Q: The target is SKP1-like protein 5 from Arabidopsis thaliana: MSTKIMLKSSDGKSFEIDEDVARKSIAINHMVEDGCATDVIPLRNVTSKILKIVIDYCEKHVKSKEEEDLKEWDADFMKTIETTILFDVMMAANYLNIQSLLDLTCKTVSDLLQADLLSGKTPDEIRAHFNIENDLTAEEVAKIREENQWAFQ

The starting minibinder is: SRKEKVHNELMDALDYLFILNEQLMKKYKDKSGEESYKMILQKIKEYIKEVVQEELKRLYDEIDKEEN

Structure prediction before any mutation:
Amino acid sequence: MSTKIMLKSSDGKSFEIDEDVARKSIAINHMVEDGCATDVIPLRNVTSKILKIVIDYCEKHVKSKEEEDLKEWDADFMKTIETTILFDVMMAANYLNIQSLLDLTCKTVSDLLQADLLSGKTPDEIRAHFNIENDLTAEEVAKIREENQWAFQ
Amino acid sequence: SRKEKVHNELMDALDYLFILNEQLMKKYKDKSGEESYKMILQKIKEYIKEVVQEELKRLYDEIDKEEN
Repeated sequence: MSTKIMLKSSDGKSFEIDEDVARKSIAINHMVEDGCATDVIPLRNVTSKILKIVIDYCEKHVKSKEEEDLKEWDADFMKTIETTILFDVMMAANYLNIQSLLDLTCKTVSDLLQADLLSGKTPDEIRAHFNIENDLTAEEVAKIREENQWAFQ
Repeated sequence: SRKEKVHNELMDALDYLFILNEQLMKKYKDKSGEESYKMILQKIKEYIKEVVQEELKRLYDEIDKEEN
């Protein structure tokens, strides 16, 4: 019999999904293997809005075997995610230990930052686009530059 | 030289993007463990460097075509 896994989001919404979809999350897979999935698995750090997005990703990646179709789908999927919630999706992928989604969202953040820069936006305009405060001290900036020396030749 | 100018401009851009990435990630620091936070921050930095390096190569190739 196909097994269903019950998830409960941080805002109290329940989601019933196939076990193979749930197992795309290493964190949920461990709970299933430990026998902790006999009841509802609470996800205290993921809202229902974000969990729906994560589940949609996992379902597509369980059902599809063709690598090139997934690349196109992933690109289109990322376009549907507003910048304001992209980082919530990224944090949920990290929390649930879904490496492929984490990689995809991190790459998307990088692409968005670079696109703003190439379009000629100033640092202040980029900060406004991502709702970023300019709150680093000179000491913090100096530390960031020191930590980033590996990237400069 | 033209290549040196392009290199310096892209290195300034890389520095800028790294600082912006740190500022962006700062508001999510408390939502992850320290090791996870550092890993995510570094992963984005590596993607940023890859994109800047690809752009540098494209501009170098463009300069080489014009000078030949």

A: Every structure and binding effect discussed here is predicted by computation rather than measured.

Q: In the binder, L24 touches target F87, F130 and I132, Y28 touches F87, and Q42 touches W150. Does L24I/Y28V/Q42V improve binding?

A: No, predicted binding is worse, so the starting design remains the baseline. I24 and V28 keep their partners and add target L113 and M91, but V42 lets go of W150. Smaller side chains may cover less surface, though no substitution is isolated.

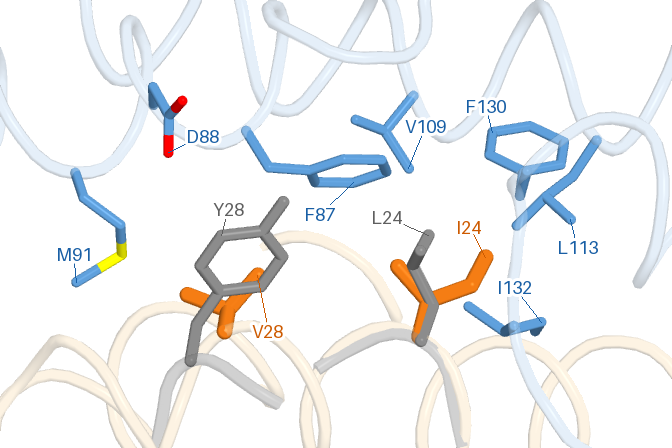
L24I/Y28V near target F87, M91, F130 and I132, with old side chains gray, new ones orange and target residues blue. Each close-up shows one of several predicted models, with close polar atoms joined by dashes; only those that persist from model to model count as bonds in the text.

Q: D15K/L24F/Q42S revisits two of those positions and replaces D15, which forms a salt bridge with target R145. Could it cost some grip?

A: Yes, the predicted grip loosens greatly, and no reliable bound arrangement emerges. Lysine may repel R145, or phenylalanine may crowd its site.

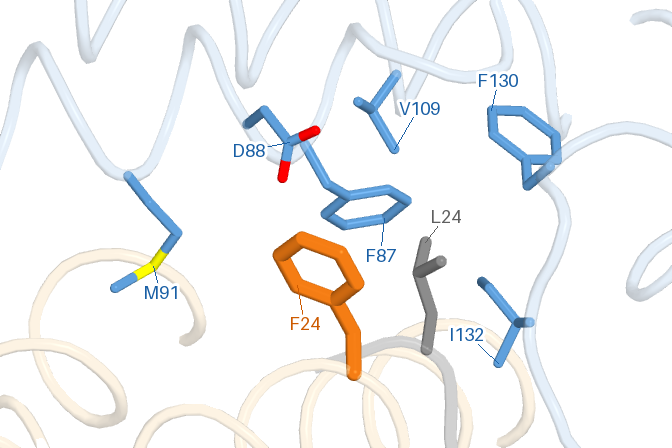
L24F near target F87, F130 and I132.

Q: Binder Q23 hydrogen-bonds to target R127, N134 and the E133 backbone. Does Q23I make a weaker binder?

A: Yes, a far weaker one is predicted. Isoleucine rests against target I132, N134 and L136, but its side chain cannot hydrogen-bond, which likely explains the loss.

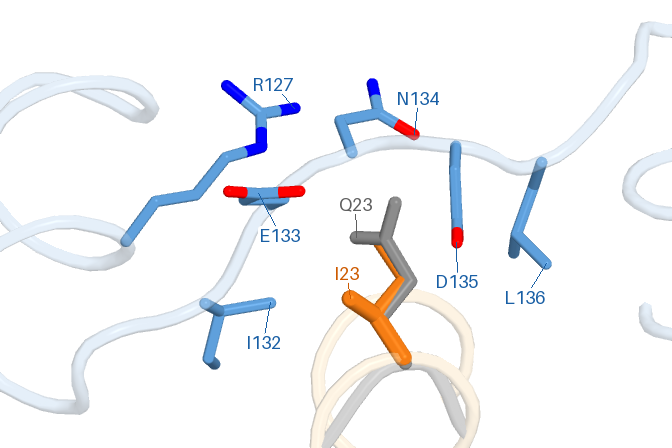
Q23I near target R127, I132, N134 and L136.

Q: Is Q23E, facing those same polar partners, expected to increase affinity?

A: No, a decrease is expected, though smaller than with isoleucine. Glutamate forms a salt bridge with target R127 but loses the bonds to N134 and E133. The site seems to prefer an amide, which both donates and accepts hydrogen bonds.

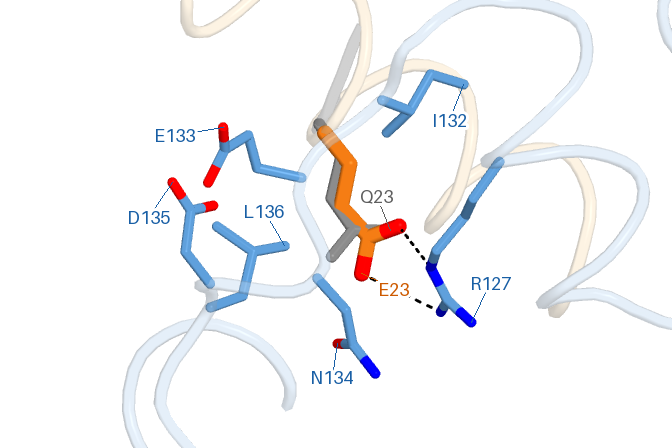
Q23E near target R127, E133 and N134.

Q: S32, in the binder's first helix, has no stable target contact. Does S32L improve binding?

A: Yes, predicted binding improves greatly, and this becomes the baseline. Leucine settles against target M91 and N94, probably extending the nonpolar interface where serine is too short and polar to help.

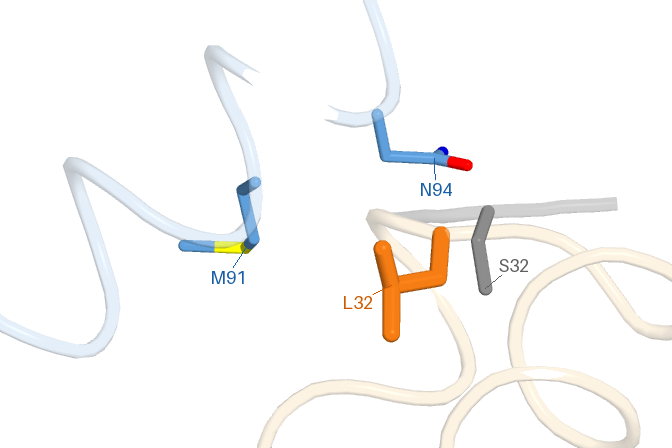
S32L near target M91 and N94.

Q: Binder L14 touches target F152, E22 touches I144, and I44 lies against C106, V109 and S110. Could L14W/E22Y/I44N loosen the grip?

A: Yes, the modelled grip loosens sharply. W14 moves to target L117 and L118, Y22 adds L136, and N44 only grazes the target. Binder F18 also loses A151 and F152. Polar asparagine in a nonpolar site and displacement by tryptophan are both plausible causes.

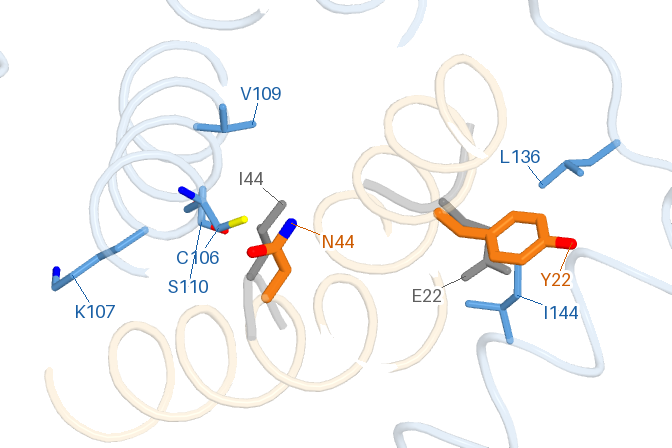
I44N/E22Y near target C106, V109, S110, L136 and I144.

Q: I48, in the binder's second helix, rests on target S110, with a backbone hydrogen bond to it. Does I48F weaken the binder?

A: Yes, it is predicted to be weaker. The ring reaches target L113 and Q114, but the hydrogen bond disappears, perhaps because the extra bulk shifts the helix.

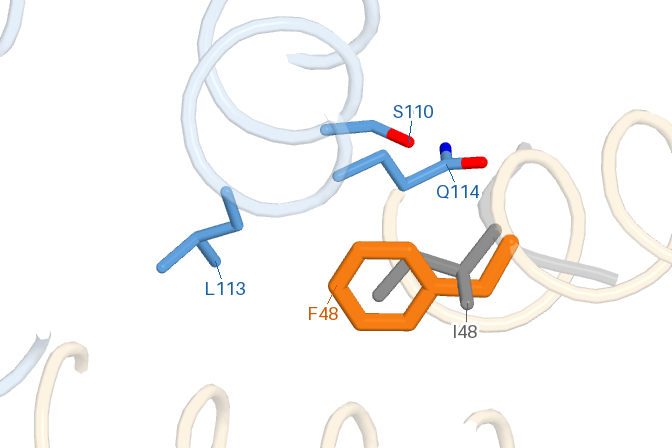
I48F near target S110, L113 and Q114.

Q: Binder K49 lies against target W150 and A151. Is K49A expected to raise affinity?

A: No, little change is expected, and the baseline stays. Alanine still touches W150, so lysine's length and charge seem dispensable.

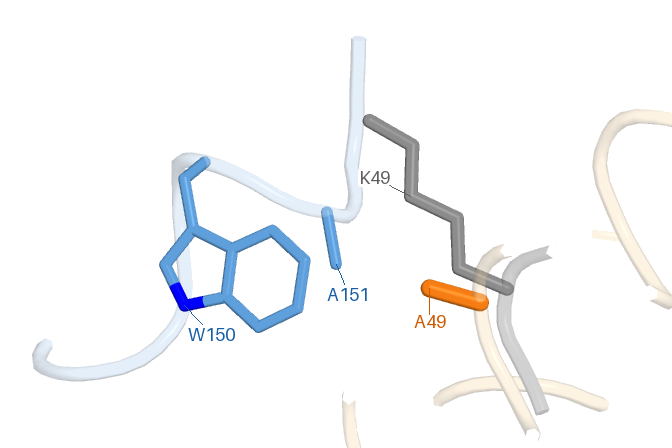
K49A near target W150 and A151.

Q: Binder A13 grazes target L117, D15 pairs with R145, and K49 touches W150 and A151. Does A13L/D15E/K49F improve binding?

A: No, it is roughly neutral in the prediction and is not kept. L13 meets L117 more fully, while E15 and F49 preserve the old contacts, salt bridge included, which may be why little changes.

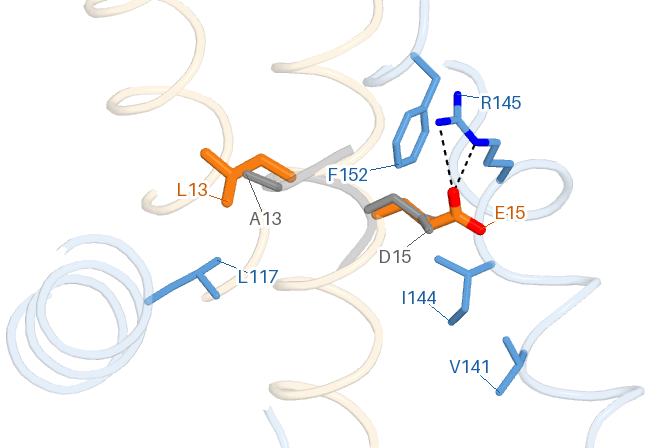
D15E/A13L near target L117, R145 and F152.

Q: Binder Q42 and E46 skim target W150, while I44 sits against C106, V109 and S110. Could Q42V/I44W/E46W cost some grip?

A: Yes, the computed grip is far looser, with no dependable placement of the binder. Tryptophan may be too large for position 44, though the other substitutions could contribute.

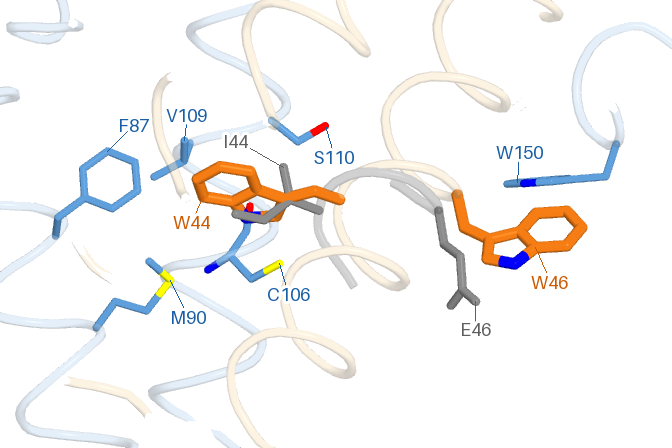
I44W/E46W near target C106, V109, S110 and W150.

Q: Binder Y16 touches target L117 and P123, hydrogen-bonding to the latter's backbone. N21 grazes target L113, and V52 has no stable partner. Does Y16E/N21A/V52I make a weaker binder?

A: It is predicted to be stronger, in fact, and becomes the baseline. E16 only brushes its partners, as A21 does L113 and I52 does target Q114. Binder F18 and E46 gain contact with target W150, but the contacts do not clearly explain the improvement.

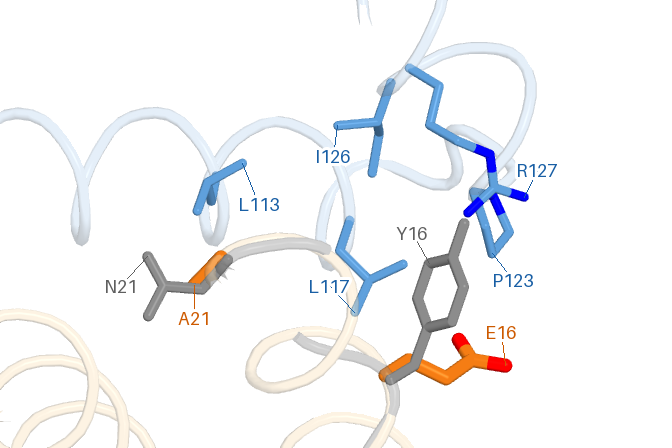
Y16E/N21A near target L113, L117 and P123.

Q: Binder L17 touches target L113, Q114 and L117, Q23 bonds to R127 and N134, and Y47 covers C106 and K107. Is L17S/Q23Y/Y47E expected to increase affinity?

A: No, a large decrease is expected. S17 hydrogen-bonds to Q114 but leaves both leucines, Y23 bonds to N134 but not R127, and E47 keeps only K107. Lost nonpolar packing and the missing R127 bond may both matter.

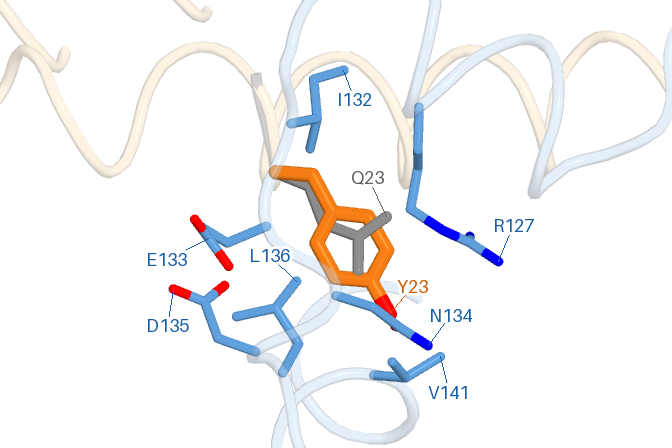
Q23Y near target R127, I132, N134 and L136.

Q: Binder F18 touches target N148, W150, A151 and F152, K27 bonds to the backbone of F130 and N131, and V51 touches Q114. Does F18V/K27G/V51Q improve binding?

A: No, predicted binding is about the same, so the baseline stays. V18 touches target I144 and N148, G27 loses contact, and Q51 hydrogen-bonds to target S110 and D111. Gains may offset losses.

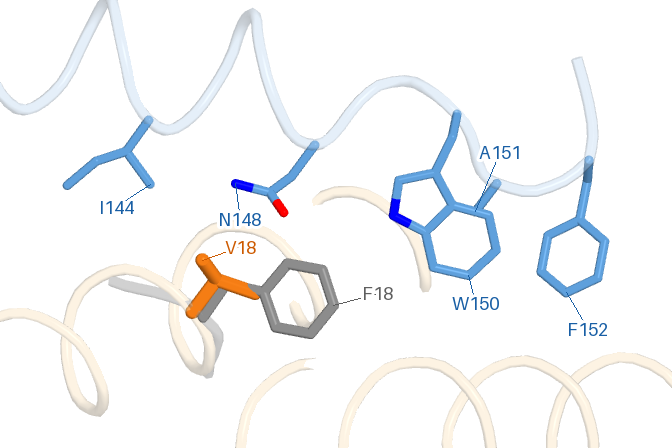
F18V near target I144, N148, W150 and F152.

Q: Could V51G, removing the side chain that rests on target Q114, cost some grip?

A: No, the predicted grip tightens slightly, and this becomes the baseline. Glycine hardly reaches Q114, while binder E16 settles against target L117 and P123, and Q23 regains I132. The benefit may be indirect.

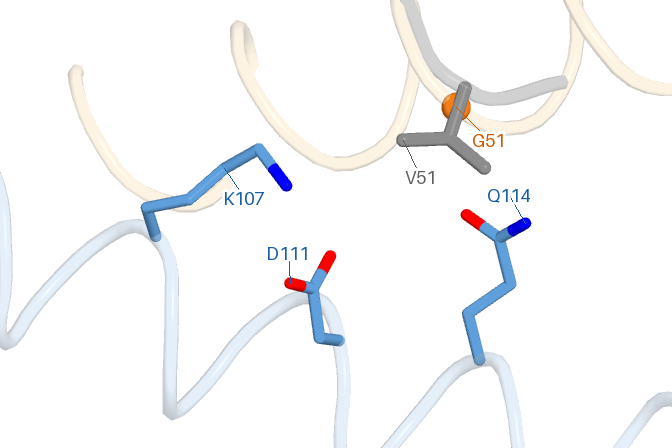
V51G near target K107, D111 and Q114.

Q: Binder M11 and L14 touch target F152, and L32 touches M91 and N94. Does M11A/L14I/L32S weaken the binder?

A: Yes, a weaker binder is predicted. A11 and I14 touch target W150 instead of F152, and S32 only skims M91 and Y95. Given the earlier effect of S32L alone, losing that leucine probably contributes.

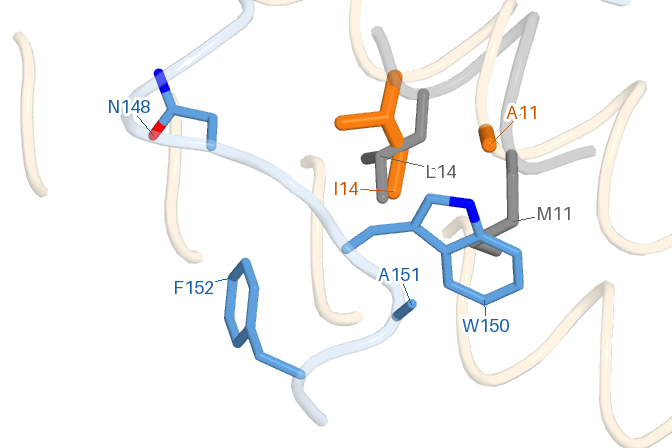
L14I/M11A near target W150 and F152.

Q: Binder L24 sits among target F87, L113, F130 and I132. Is L24I alone expected to increase affinity?

A: No, essentially no change is expected, and leucine stays. Isoleucine keeps the same partners. This suggests that the first step's loss comes from Y28V or Q42V, although the baseline differs.

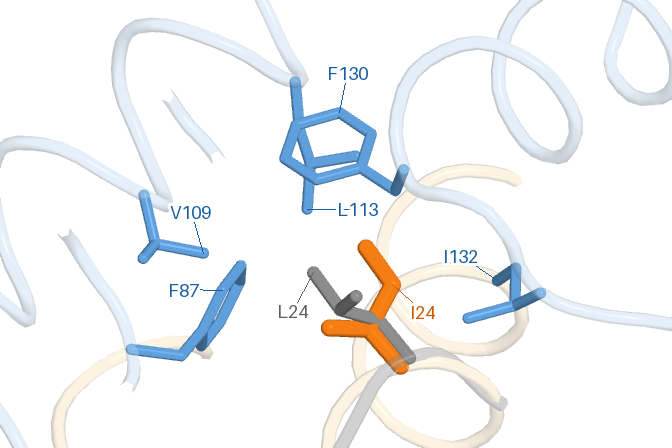
L24I near target F87, L113, F130 and I132.

Q: Which design is best overall?

A: The one carrying Y16E/N21A/S32L/V51G/V52I, predicted to bind far better than the start: SRKEKVHNELMDALDELFILAEQLMKKYKDKLGEESYKMILQKIKEYIKEGIQEELKRLYDEIDKEEN

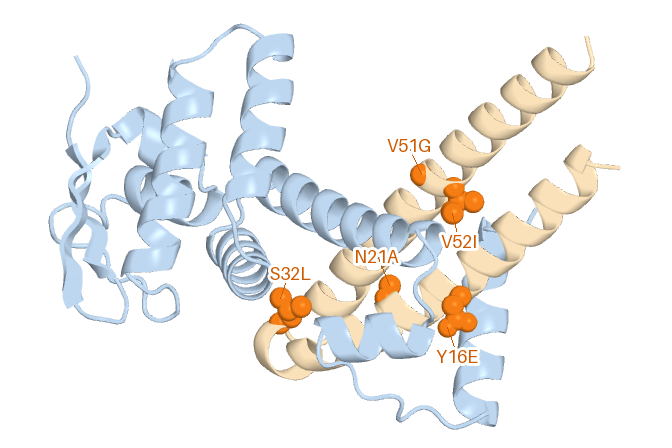
The final complex, with the target pale blue, the binder pale orange and side chains that differ from the start as orange spheres.

Q: What does this target want from a binder?

A: The predictions favor two helices presenting nonpolar side chains alongside a few specific polar ones. The clearest preferences are leucine at binder position 32, against target M91 and N94, and glutamine at 23, bonding to target R127 and N134. Position 48 prefers isoleucine to phenylalanine, position 24 accepts leucine or isoleucine, position 49 tolerates alanine, and glycine has a slight edge over valine at 51.

Combined substitutions suggest, less firmly, keeping binder L14, L17, Y28, I44 and Y47 for packing, and an acidic residue at 15 opposite target R145. The predictions disfavor replacing the amide at 23 or adding an aromatic ring at 48, and probably also a polar or very bulky residue at 44.